The starting design is a nanobody modeled against subunit F of a V-type ATP synthase from the Parcubacteria group.

Target sequence: MKAAIIGEKNMVLAFNDLGMDVFAVDNYDDFEKAKQKISKDFAVVFITETIANKYNLDDLYDKALPAVLIIPGVKSELAEGSASLKKIIERALGSELNI

Starting nanobody: QVQLVESGGGLVQAGDSLRLSCAASGRTNSIFATAWFRQAPGKEREFVAAINAFDDSTYYADSVRGRFTISKDNAKNTVNLRMNSLKSEDTAIYYCAAMIVIYEGGYGEEERYNYWGQGTQVTVSS

A model of the two together, with the target as the first chain:
């Protein structure tokens, strides 16, 4: 099964090397296109808090899969660097993909 | 959407044990951490214990360390709080809470928890 990350471009491009499908979202159309590509083959989707607060997530929540996990967008968490966040995502990927 | 329902509260004597249970339903695979908080009459709500859903690490407030044990049962989608050696100071409404944001640390920060149960009363008489 697969995993995806959805978020603002500068946030999500840091995660290209984790084997996830990466969806950079700049506007509503980008978000809708990303949702349409989230299929039954996905076990987990990570969404940045900024995008999760900006757009309606009901379509993603209607199904048992994927799991939807929110990446914090608070300045203190992001200012500490993508390396710490990357490690947290790797741990969550290991757990969710072992289903 | 996650729903949480606490159970197991009641009236007990000092020195007794109780087991609280938090049943989760809905999108339970999206829970990053589950915690217990409590609020005594006239006091602010305070952290009791938390468990991380992915690595099973546990965290305790100093006031309960060594007396309380948090654990989970994945088959039942429950998180349990076993409370031993209860004191009158443990009298409170106990709330279950779920965090869906993947923070590094900060399990005692109540503002990080997105979903809350209605609470269960624990009363410890002396």

Numbering runs sequentially along each chain, not by an antibody scheme. In CDR1, binder R27, N29 and S30 hydrogen-bond to the target backbone between Y61 and V68. In CDR2, F54 and D55 meet the target helix carrying R91 and A92. CDR3 pairs backbone to backbone with the target strand at I70. All structures here are computed, so every effect on binding is a prediction rather than a measurement.

## Mutant 1

Is N29S a good or a bad idea for binding?

Result: A bad idea; predicted binding falls far below that of the parent, the best design so far. Binder N29 hydrogen-bonds to the backbone of target A64 and rests on A67. Serine may be too short to do the same, though the mutant has no reliable pose to confirm this.

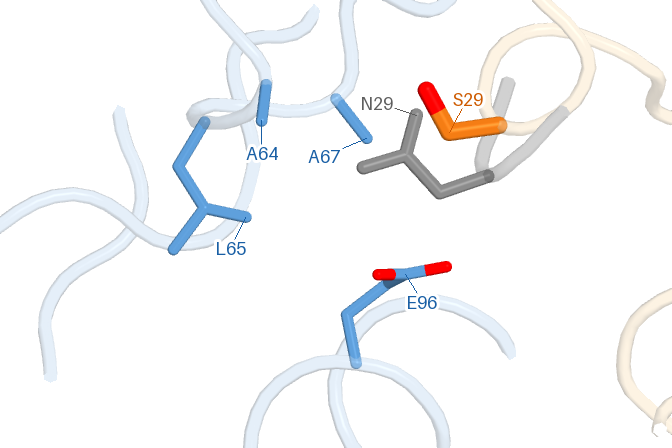
Binder N29S near target A64, L65, A67 and E96, with the old side chain gray, the new one orange and target residues blue. Dashes in these pictures mark polar contacts in a single prediction; the discussion ignores those that don't recur across predictions.

## Mutant 2

What verdict describes the predicted effect of R27I with R112N?

Result: Decline, and a steep one. Binder R27 lies against target Y61 and hydrogen-bonds to the backbone of Y61, K63 and P66, while binder R112 forms a salt bridge with target E77. The mutant cannot be placed confidently, and neither replacement can be blamed alone.

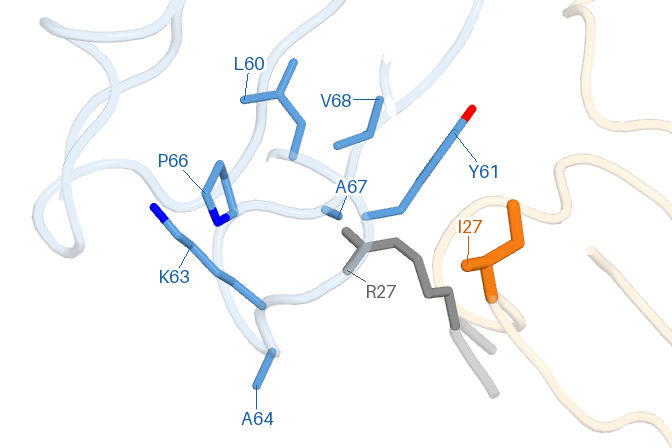
Binder R27I near target Y61, K63 and P66.

## Mutant 3

Does N29L with E110A make a stronger or a weaker binder than the parent?

Result: A far weaker one in the model, with no dependable pose. Leucine's side chain cannot hydrogen-bond to target A64. Binder E110 has no steady target contact, but its replacement may still contribute.

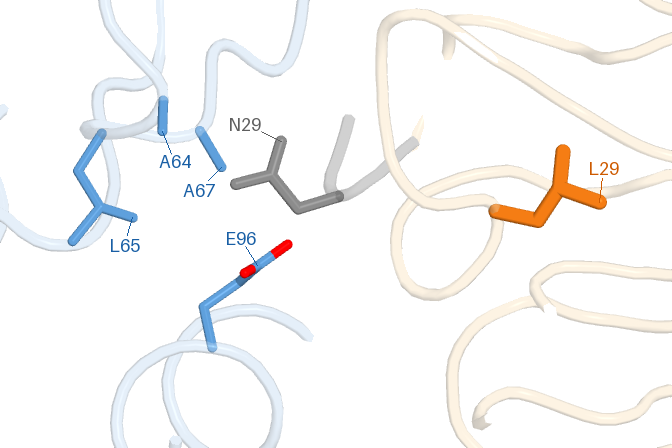
Binder N29L, laid onto the parent's pose, near target A64 and A67.

## Mutant 4

What would you expect V101S with I102E to do to binding?

Result: Weaken it greatly, by prediction. Binder V101 sits on target I70 and P72, and binder I102 on target F46, L69 and I88. No convincing pose emerges, plausibly because polar and charged side chains suit this hydrophobic surface poorly.

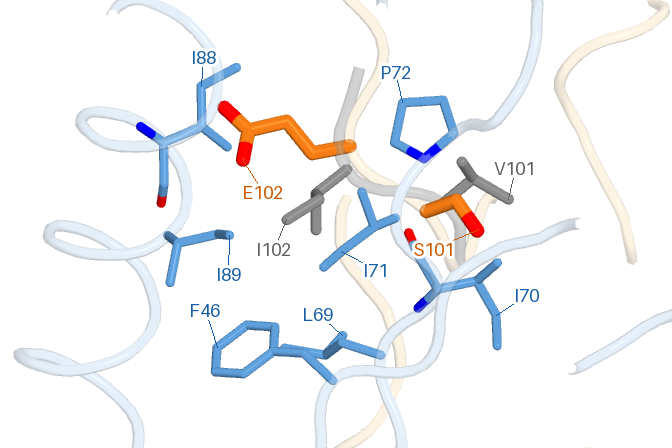
Binder V101S and I102E, laid onto the parent's pose, near target F46, L69, I70, P72 and I88.

## Mutant 5

True or false: S30N binds less well than the parent?

Result: True, predicted binding drops. Binder S30 hydrogen-bonds to the backbone of target V68. Asparagine can also form hydrogen bonds, and without a trustworthy pose the loss remains unexplained.

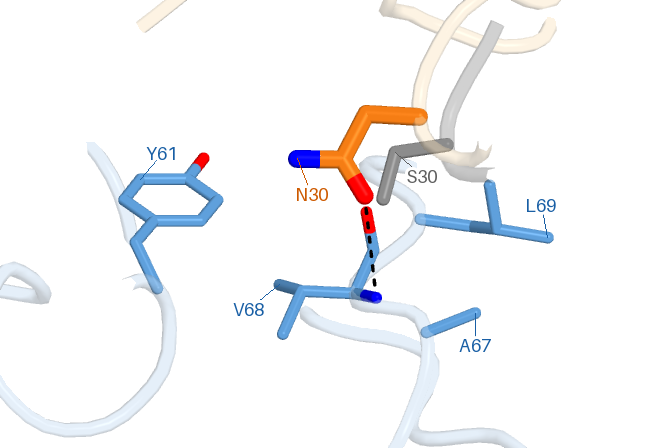
Binder S30N near target A67, V68 and L69.

## Mutant 6

Is Y103R a good or a bad idea for binding?

Result: A bad idea; computed affinity falls and the pose becomes uncertain. Binder Y103 leans on target P72 and E77. Arginine might pair with the glutamate, but it gives up an aromatic ring that probably suits the proline.

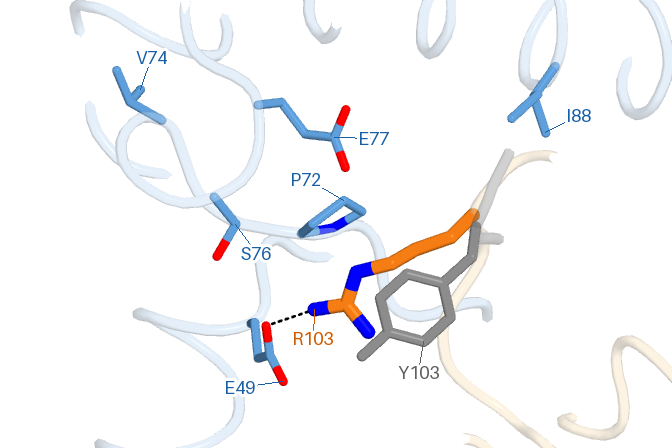
Binder Y103R near target P72 and E77.

## Mutant 7

What is predicted for N29G with I102L?

Result: Decline. Glycine removes the side chain that bonds to target A64, and leucine changes the branching against target F46, L69 and I88. Either could matter, and the mutant's placement is too unsure to tell.

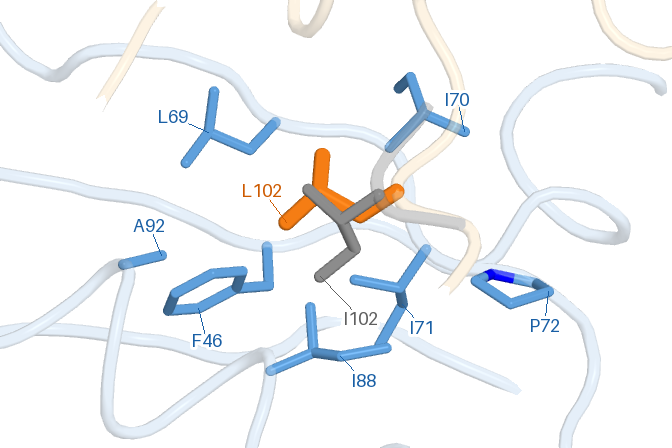
Binder I102L near target F46, L69 and I88.

## Mutant 8

Is S30D a stronger or a weaker binder than the parent?

Result: A stronger one by prediction, and it becomes the parent. Binder D30 keeps the hydrogen bond to the backbone of target V68 and now also nestles against that residue, which may explain the gain. Size alone cannot, since the similarly sized asparagine fares worse. Meanwhile, binder N29 loses its hold on target A64 and A67.

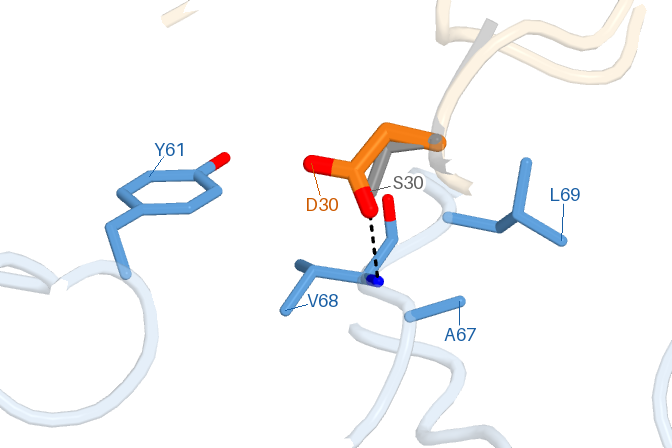
Binder S30D near target A67, V68 and L69.

## Mutant 9

What, if anything, would you expect D30Y to do to binding?

Result: Weaken it sharply, according to the model. Binder D30 fits against target V68, where a bulky tyrosine may lack room. The mutant finds no reliable pose, and D30 stays.

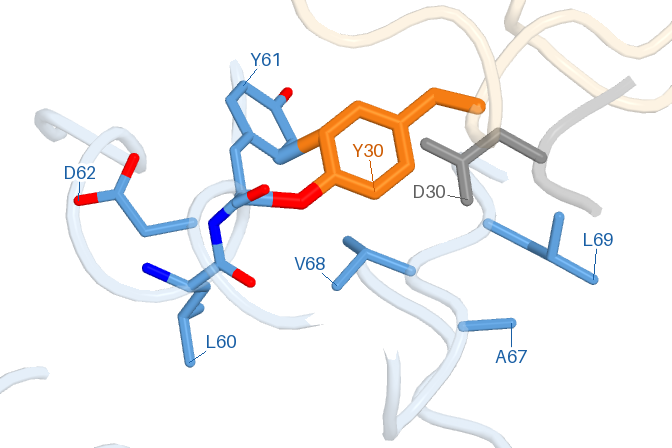
Binder D30Y near target Y61, A67 and V68.

## Mutant 10

True or false: R27I alone binds at least as well as the parent?

Result: False; predicted binding is far weaker, with no clear pose. Isoleucine's side chain cannot reproduce arginine's hydrogen bonds to the backbone of target Y61, K63 and P66, so it probably removes an anchor for CDR1.

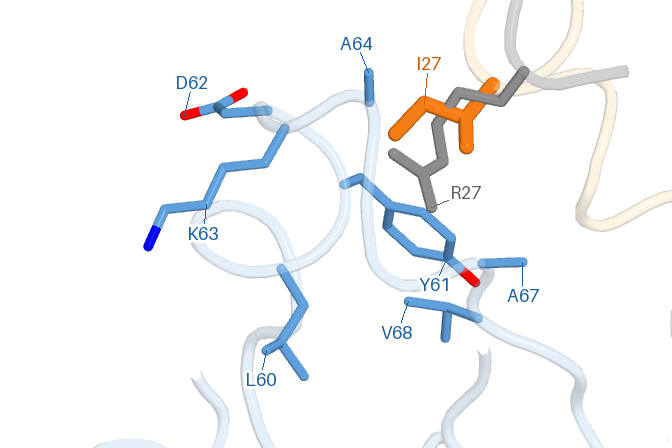
Binder R27I near target Y61, D62 and K63.

## Mutant 11

Is N29L alone a good or a bad idea for binding?

Result: A bad idea; modeled binding drops steeply. In this parent, binder N29 only brushes target L65, A67 and E96, so lost contacts explain little. Leucine may crowd the site or disturb the loop, but its pose is unresolved.

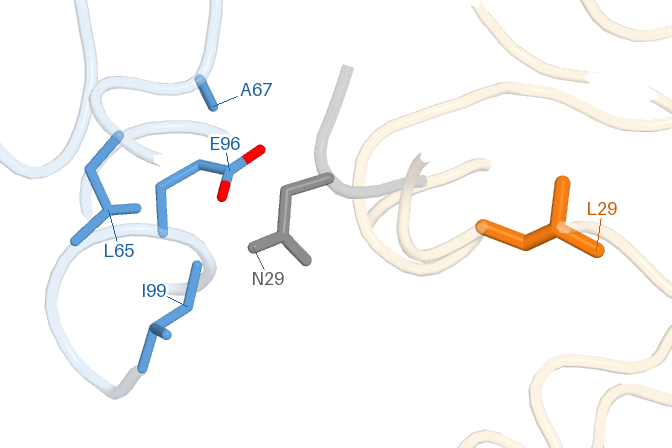
Binder N29L, laid onto the parent's pose, near target L65, A67 and E96.

## Mutant 12

Which verdict sums up the predicted effect of R112G?

Result: Decline, by a wide margin. Binder R112 has no steady target contact in this parent, and the mutant has no dependable pose, so contacts offer no explanation. Glycine might loosen CDR3.

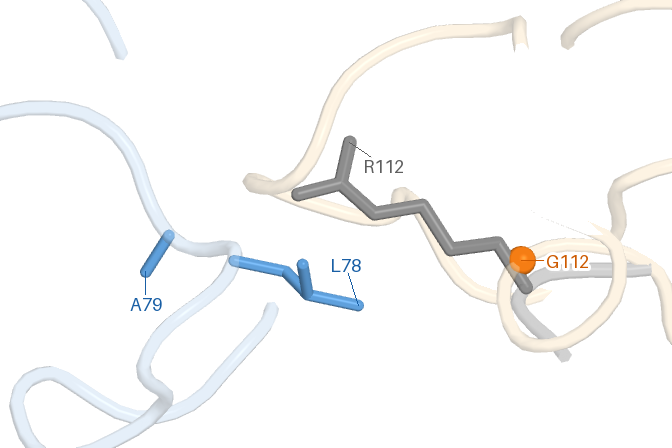
Binder R112G, laid onto the parent's pose, near target L78 and A79.

## Mutant 13

Does G105S make a stronger or a weaker binder?

Result: A stronger one in the model, and S105 joins D30 in the parent. Neither glycine nor serine touches the target steadily, so the contacts do not account for this. Serine may restrain CDR3 in a useful shape.

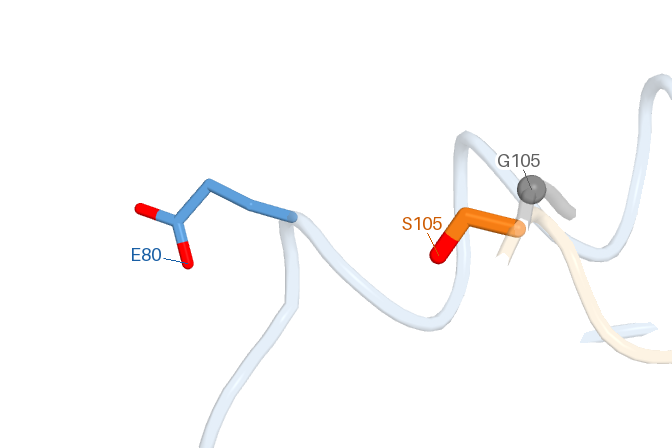
Binder G105S near target E80.

## Mutant 14

What would you expect N29S to do in this parent?

Result: Probably nothing; predicted binding is about the same, and the parent keeps N29. Asparagine grazes target L65, A67, E96 and I99, and serine grazes all but L65. The same replacement is costly in the starting design, perhaps because there it has a hydrogen bond to lose.

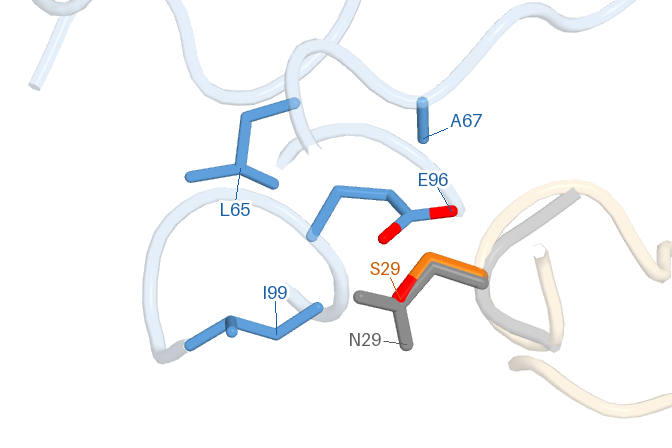
Binder N29S near target L65, A67, E96 and I99.

## Mutant 15

True or false: F54K binds less well than the parent?

Result: True, and by a large predicted margin. Binder F54 covers target L69, A92, S95 and E96. Lysine yields no settled pose, possibly because its charge sits badly against the nonpolar L69 and A92.

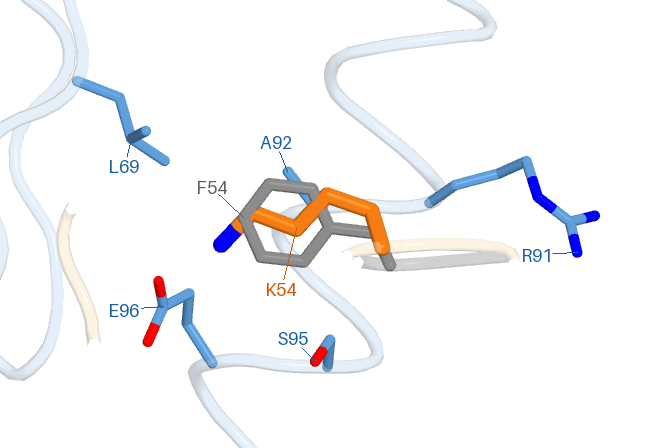
Binder F54K, laid onto the parent's pose, near target L69, A92, S95 and E96.

## Mutant 16

Is F54M with I100V a good or a bad idea for binding?

Result: A good idea; predicted affinity rises, and both replacements are kept. Binder M54 covers target L69, A92, S95 and E96 as phenylalanine does. Binder V100 retains the backbone hydrogen bond with target I70 but loses isoleucine's packing there. Flexible methionine may fit more comfortably, although neither replacement can be credited alone.

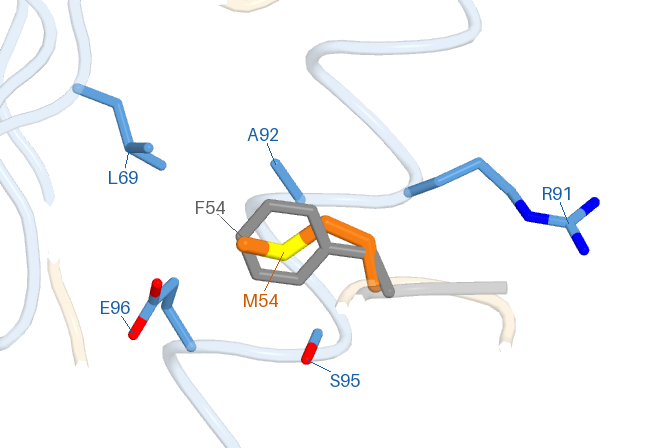
Binder F54M near target L69, A92, S95 and E96.

## The final design

The best design carries S30D, F54M, I100V and G105S. It is predicted to bind far better than the starting design, with moderate confidence in its modeled interface.

Final nanobody: QVQLVESGGGLVQAGDSLRLSCAASGRTNDIFATAWFRQAPGKEREFVAAINAMDDSTYYADSVRGRFTISKDNAKNTVNLRMNSLKSEDTAIYYCAAMVVIYESGYGEEERYNYWGQGTQVTVSS

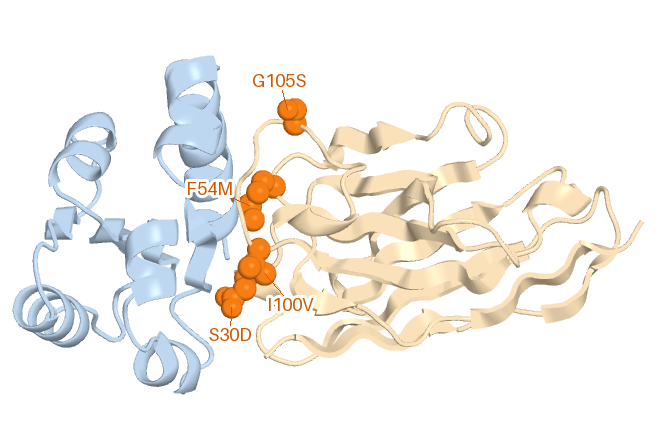
The whole final complex, with the target pale blue, the binder pale orange and side chains that differ from the start as orange spheres.

## What this target wants

The predictions favor a CDR3 that pairs with the backbone of target I70 through binder positions 100 and 102 and presents hydrophobic side chains. Binder V101 and aromatic Y103 meet target P72, while binder I102 sits among target F46, L69, I71, L85, I88 and I89.

In CDR1, they favor arginine at 27, reaching target Y61 and the backbone of K63 and P66, and aspartate at 30, against target V68. In CDR2, the best model has a nonpolar side chain at 54, over target L69 and A92, and a salt bridge from binder D55 to target R91.

The predictions argue against lysine at binder position 54, arginine at 103, the polar pair S101 and E102, isoleucine at 27, leucine at 29, and asparagine or tyrosine at 30. Positions without steady contacts matter too: the models prefer serine at 105 and arginine at 112 to glycine.